# Mutations in a minibinder against an Enterococcus head maturation protease

A phenylalanine near the target's C terminus, ringed by binder side chains, lay at the heart of the starting interface. The target was a ClpP-related head maturation protease from Enterococcus, and the 68-residue binder met it mainly through helices 2 and 3. All structures and binding outcomes here were predictions, with no affinity measurements behind them.

Target sequence: MTINLKLLTGKTVGIYRNEKQSATLYLYGPVGNIFGEDCITASKVKNELNEMNSKEATIHIHSYGGDAFEGIAVYNVLKQSGKKITGCMDGIAASAASIIAMAGDTIQMPRNTQLMIHNAATGLFGNEKEFEIVRKQLESTTHSLRNTYMQRFNRTENELKKLMDEETFFSAEEALSYGLIDEVLKYDAEPIGKGSNTQNHSRSFKNNNDIRVTEETLEKRNQRFVAFVNALAKIAGHEGE

Starting binder: MTEEEKKQHRKDFEELKREYQKKLPKATFRQRMIFQMAVQEFNENIDTATKEQMEKFLKNLKRFIKKI

Each candidate was compared with the parent sequence, the best design up to that point. Mutated residues always belonged to the binder.

## Phe29 to Tyr

Phe29, on helix 2, rested against target Tyr64, Ala94, Ser95, Met116 and His118. Tyrosine left predicted stability about the same and was not kept. The binder shifted, and the new ring retained only Ser95 and His118.

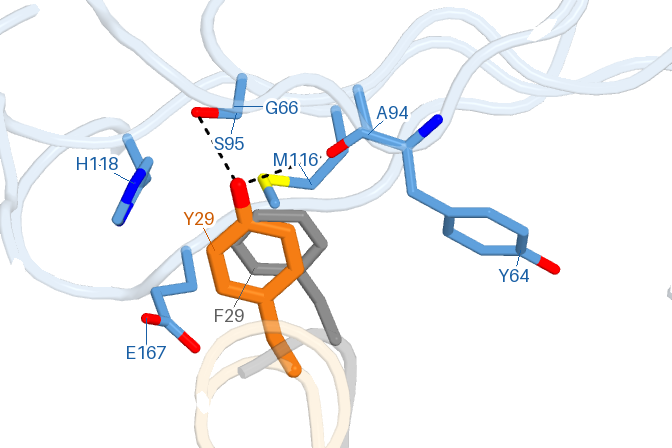
Phe29 to Tyr, with the old side chain gray, the new one orange, and target residues including Tyr64, Ser95 and His118 blue. Throughout, dashed lines are the polar contacts of just the one model drawn; the text counts only contacts that most of the models share.

## Glu44 to Asp

Glu44, on helix 2, grazed target Arg221 and Arg224. Shortening it to aspartate made little predicted difference, so the parent sequence stayed. Asp44 formed a salt bridge with Arg224, perhaps offset by binder Arg63 leaving target Ala236.

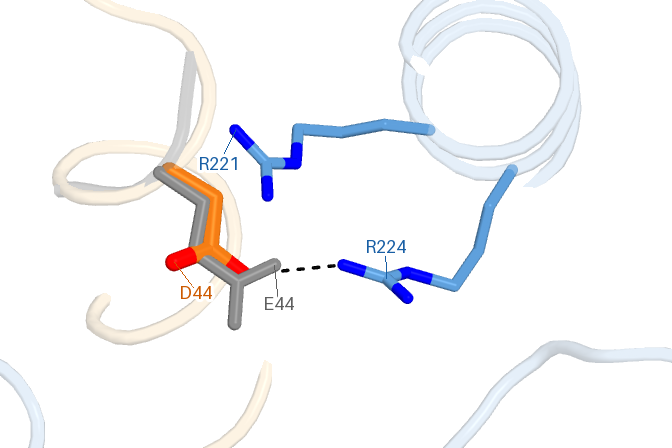
Glu44 to Asp near target Arg221 and Arg224, with the old binder overlaid on the new pose.

## Met37 to Tyr

Met37, on helix 2, touched target Phe35 and Phe228. Tyrosine was predicted to stabilize the complex and entered the parent sequence. It kept both contacts, added target Gly29, Pro30 and Tyr64, and hydrogen-bonded to the backbone of Gly29, Tyr64 and Gly65. A ring with a polar tip probably suited this mix of aromatic side chains and accessible backbone. Binder Arg32 also gained a salt bridge with target Glu167.

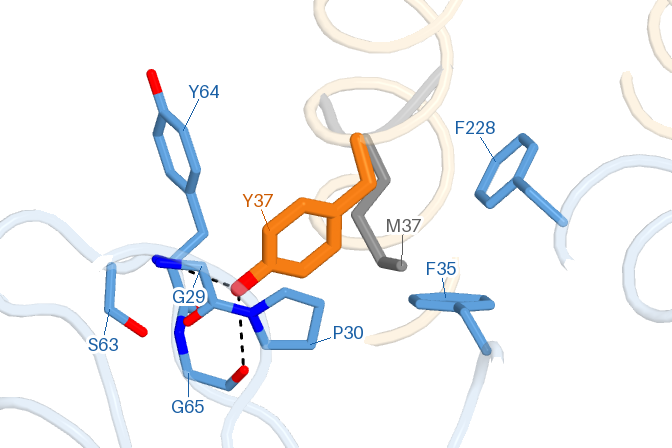
Met37 to Tyr among target Gly29, Phe35, Tyr64 and Phe228, with the old binder overlaid on the new pose.

## Asn45 to Gln

Asn45, on helix 2, lay against target Arg221 and Phe225. Glutamine was predicted to destabilize the complex and was dropped. It kept Phe225 and hydrogen-bonded to the Arg221 backbone, while binder Ile34 lost target Phe35. These contacts did not clearly explain the result.

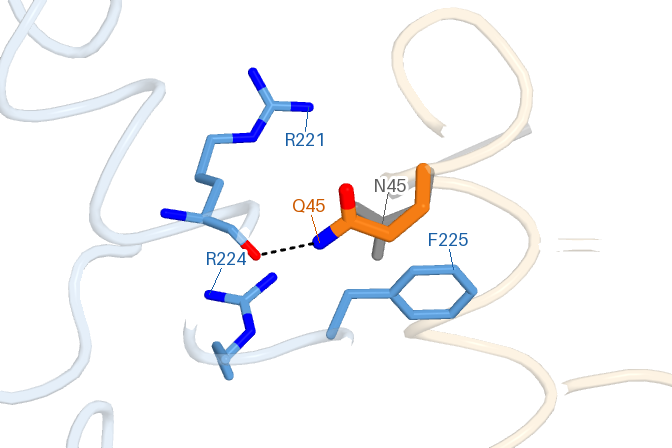
Asn45 to Gln beside target Arg221, Arg224 and Phe225.

## Tyr37 to Ala

Tyr37 linked the target's Gly29 and Tyr64 loops with Phe228. Trimming it to alanine destabilized the modelled complex, so tyrosine stayed. Ala37 reached only Phe228 and the binder moved, probably because a methyl group could neither fill the space nor bond to the loops.

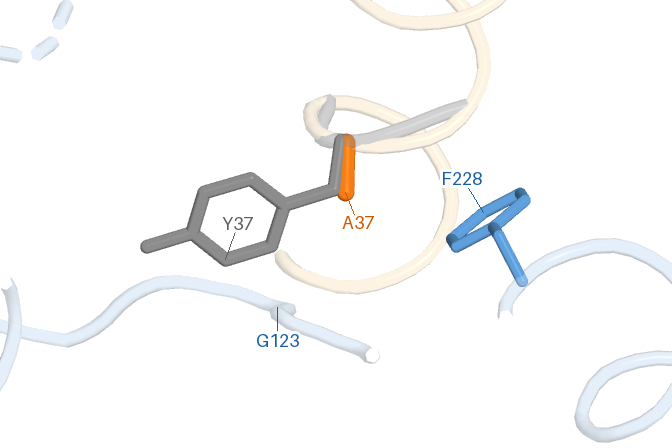
Tyr37 to Ala near target Gly123 and Phe228, with the old binder overlaid on the new pose.

## Tyr37 to Asn

The same tyrosine, with its backbone hydrogen bonds and aromatic neighbours, next became asparagine. The prediction was a less stable complex, and the mutation was discarded. No reliable binding geometry emerged, suggesting that polarity without the ring's reach and bulk was insufficient.

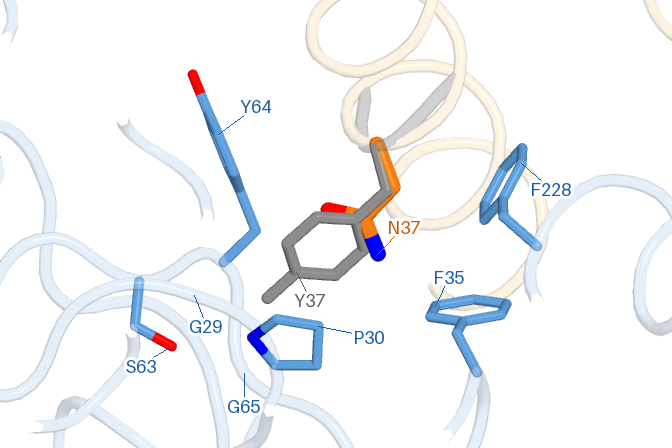
Tyr37 to Asn overlaid on the earlier pose, among target Gly29, Phe35, Tyr64 and Phe228.

## Phe29 to Tyr alongside Tyr37

Phe29 now contacted target Ser95, Met116, His118 and Glu167. In this setting tyrosine was predicted to stabilize the complex, and it was carried forward. It kept all but Glu167 and hydrogen-bonded to the backbone of target Tyr64. Since the same mutation had earlier been neutral, Tyr37 may have positioned the helix so that the new hydroxyl could find a partner.

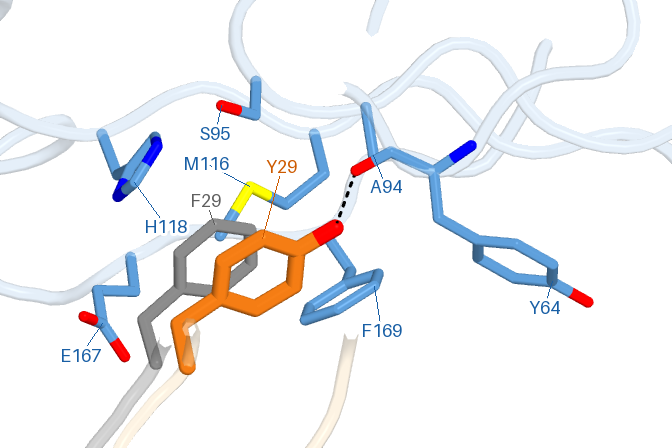
Phe29 to Tyr beside target Tyr64, Ser95, Met116 and His118.

## Glu41 to Gln

Glu41, on helix 2, formed a salt bridge with target Arg224 and leaned on Phe225 and Phe228. Glutamine was predicted to destabilize the complex greatly and was rejected. It preserved the packing but lost the salt bridge, and binder Tyr37 lost its bonds to target Gly29 and Ser63. With shape nearly unchanged, the missing charge was the likely cause.

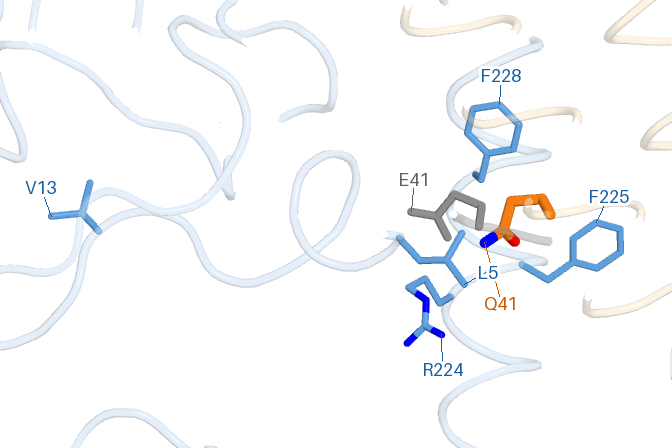
Glu41 to Gln near target Arg224, Phe225 and Phe228.

## Lys59 to Arg

Lys59, on helix 3, had no lasting contact with the target. Predicted stability hardly moved with arginine, and lysine stayed. Arginine found no steady partner either, which probably explained the result.

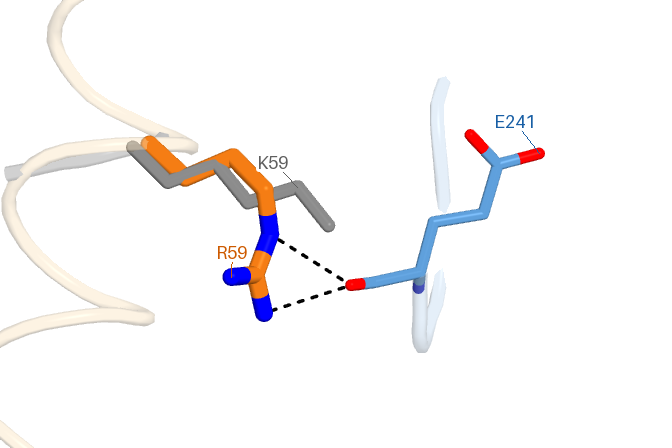
Lys59 to Arg, shown with target Glu241.

## Tyr29 to Val, Ala38 to Leu, Asn45 to Phe, Asp47 to Pro

Tyr29 bonded to target Tyr64, Ala38 touched Phe228, and Asn45 touched Phe225, while the loop residue Asp47 had no regular partner. Together the mutations severely destabilized the modelled complex, and none was kept. The binder could not be placed reliably. Losing the ring at 29 or crowding position 38 may have contributed.

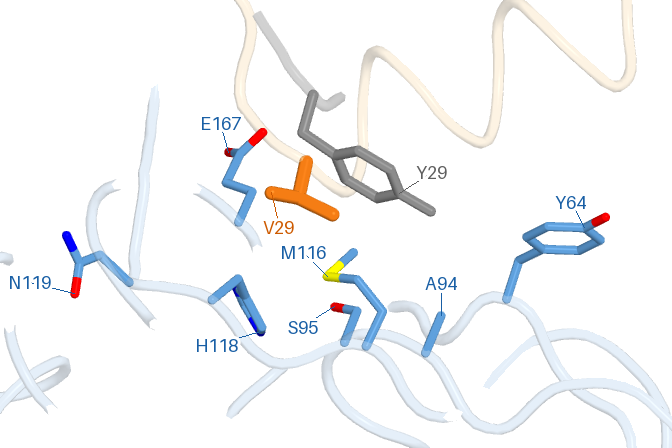
Tyr29 to Val with target Tyr64, Ser95, Met116 and His118.

## Met33 to Tyr, Phe57 to Met, Asn60 to Phe, Lys67 to Val

Met33, on helix 2, touched target Ile34, Tyr64 and Gly65. On helix 3, Phe57 covered target Phe225, Phe228, Val229 and Leu232, Asn60 bonded to the Val229 backbone, and Lys67 met Ala236. A large destabilization was predicted, leaving the parent sequence unchanged. In a shifted pose, Tyr33 reached target Leu8 and Phe35, but Met57 lost Phe228 and Leu232, Phe60 lacked the hydrogen bond, and Val67 disengaged. Helix 3 had probably loosened its hold.

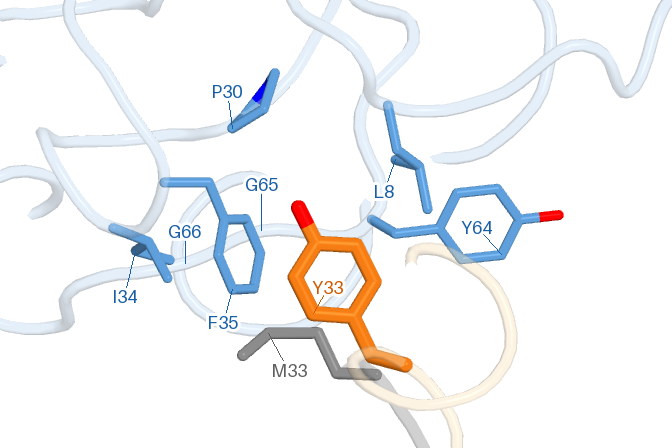
Met33 to Tyr among target Leu8, Ile34, Phe35 and Tyr64.

## Glu44 to Phe

Glu44 now rested on target Thr12 and Arg221. Phenylalanine was predicted to be roughly neutral and was not adopted. Its ring added target Thr9, Gly10 and Lys11, but binder Phe57 lost target Leu232, possibly cancelling the gain.

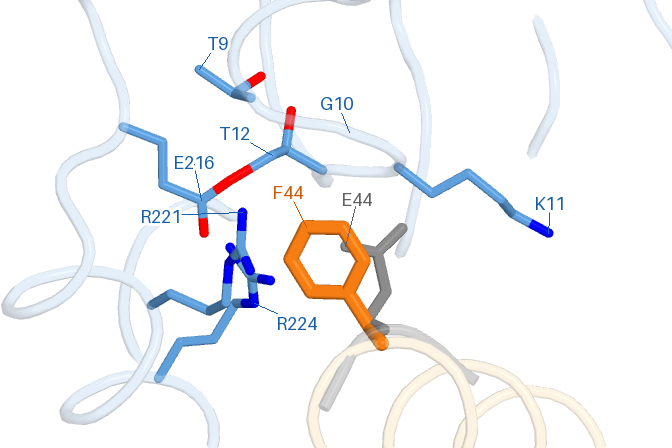
Glu44 to Phe beside target Thr9, Gly10, Lys11, Thr12 and Arg221.

## Tyr37 to Gln, Asn45 to Ile, Ala49 to Met, Asn60 to Lys

Tyr37 held the target loops, Asn45 and the loop residue Ala49 touched target Phe225, and Asn60 bonded to Val229. This set was predicted to destabilize the complex sharply and was abandoned. It gave no dependable pose. Losing Tyr37 was a plausible cause, given the single mutations there, though the others could have contributed.

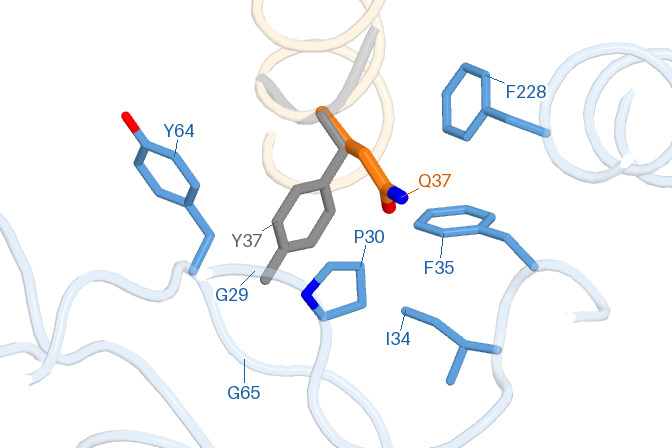
Tyr37 to Gln overlaid on the earlier pose, near target Gly29, Phe35, Tyr64 and Phe228.

## Ile34 to Val, Gln40 to His, Glu44 to Arg, Asn60 to Asp

On helix 2, Ile34 touched target Phe35 and Ile235, Gln40 bonded to His62, and Glu44 met Thr12 and Arg221. Asn60 bonded to target Val229. The computed complex was far less stable, so the parent sequence stood. The binder shifted, with Val34 keeping its partners, His40 bonding to the target Leu8 backbone, and Asp60 losing Val229. Arg44 paired with target Glu216 but sat near Arg221 and Arg224, which may have repelled it.

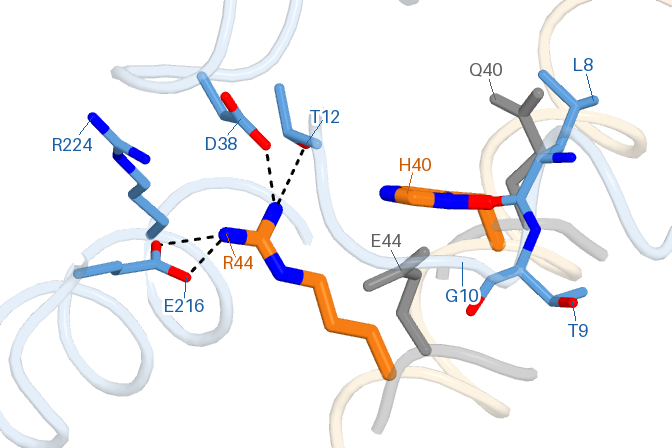
Glu44 to Arg and Gln40 to His near target Leu8, Glu216 and Arg224.

## Met33 to Gln, Tyr37 to Leu, Asn60 to Ala, Arg63 to Gln

Met33 and Tyr37 shared the target's Tyr64 loop, Asn60 bonded to Val229, and Arg63 touched His238. Predicted stability fell steeply, and the candidate was set aside. In the altered pose, Gln33 met target Ala121 and Leu37 met Gly123 and Phe228. Gln63 bonded to His238, while Ala60 lost Val229. Leaving the Tyr64 loop probably cost more than the new contacts returned.

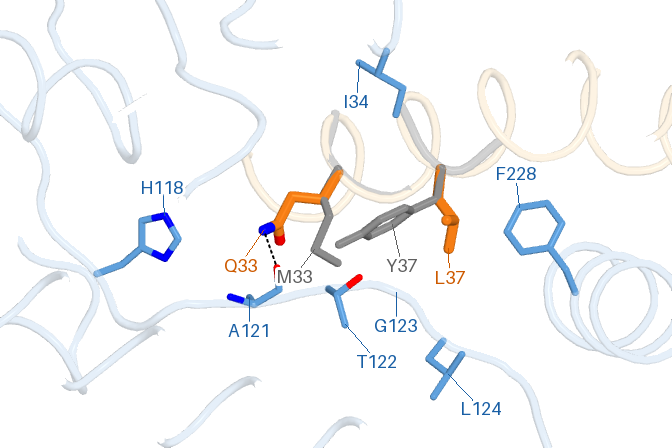
Tyr37 to Leu and Met33 to Gln near target Ala121, Gly123 and Phe228, with the old binder overlaid on the new pose.

## Tyr37 to Val, Gln40 to Ser, Asn45 to Val, Thr48 to Tyr

Tyr37 bonded to the target loops and Gln40 to His62, while Asn45 touched Phe225 and the loop residue Thr48 brushed Arg221. The combination was predicted to destabilize the complex heavily and went no further. No trustworthy arrangement was found, consistent with a need for Tyr37, although the effects could not be separated.

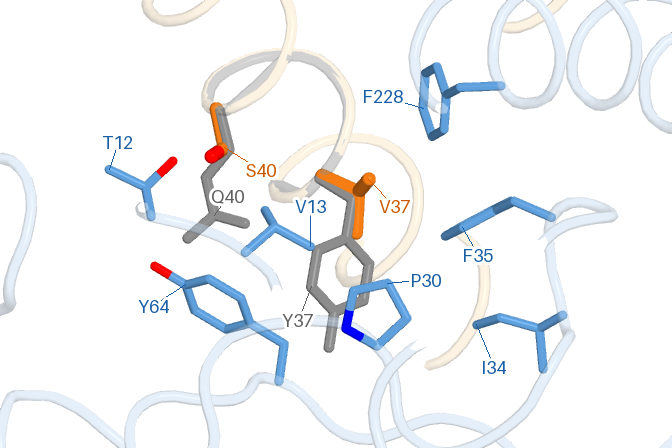
Tyr37 to Val and Gln40 to Ser overlaid on the earlier pose, near target Phe35, Tyr64 and Phe228.

## Gln36 to Ala, Gln40 to Glu, Glu44 to Phe, Asn45 to Gln

Along helix 2, Gln36 touched target Tyr64, Gln40 bonded to His62, Glu44 met Thr12 and Arg221, and Asn45 touched Phe225. These mutations were predicted to stabilize the complex, and all were kept. Ala36 still touched Tyr64, while Glu40 only skimmed His62 and Tyr64. Phe44 lay across target Thr9, Gly10 and Lys11, and both its backbone and Gln45 hydrogen-bonded with Arg221. Phe44 alone had been neutral and Gln45 unfavorable in an earlier parent sequence, so the gain may have depended on the combination.

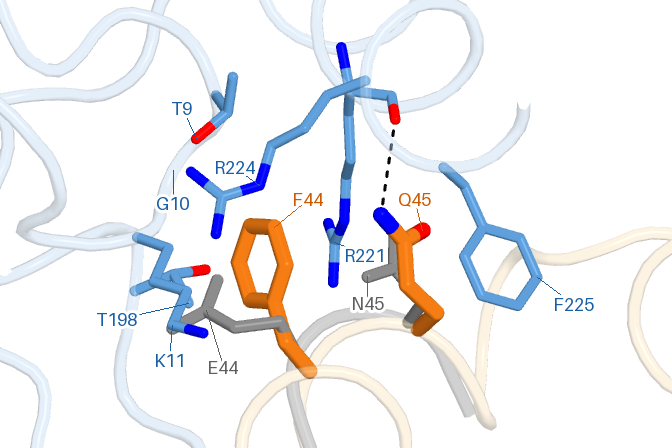
Glu44 to Phe and Asn45 to Gln beside target Thr9, Gly10, Lys11, Arg221 and Phe225.

## The resulting design and the target's preferences

That last candidate was the best overall, with a complex predicted to be far more stable than the starting one.

Final binder: MTEEEKKQHRKDFEELKREYQKKLPKATYRQRMIFAYAVEEFNFQIDTATKEQMEKFLKNLKRFIKKI

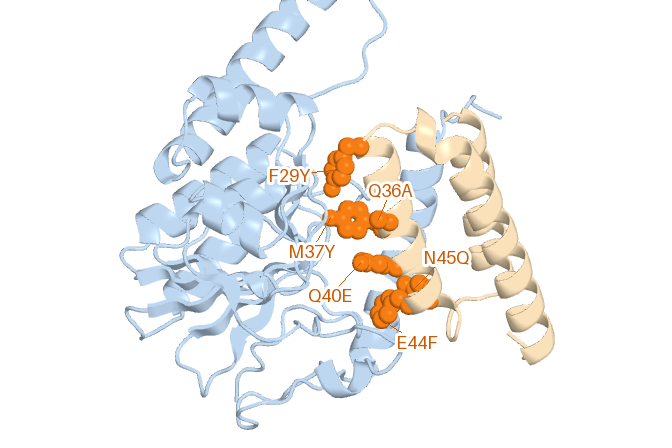
The final complex, with the target pale blue, the binder pale orange, and side chains that differ from the start as orange spheres.

The predictions favored tyrosine at binder position 37 and, alongside it, at 29, each combining ring packing with hydrogen bonding to target backbone. They also favored a negative charge at 41, opposite target Arg224. Binder Phe57, Leu61 and Phe64 covered the target's hydrophobic helix and Asn60 bonded to its backbone, though none was tested alone. Ala36, Glu40, Phe44 and Gln45 were favored only as a group.

The predictions argued against smaller or nonaromatic residues at 37 and against neutralizing Glu41. Less certainly, since those mutations came in sets, they discouraged a positive charge at 44 and the replacement of Phe57 or Asn60.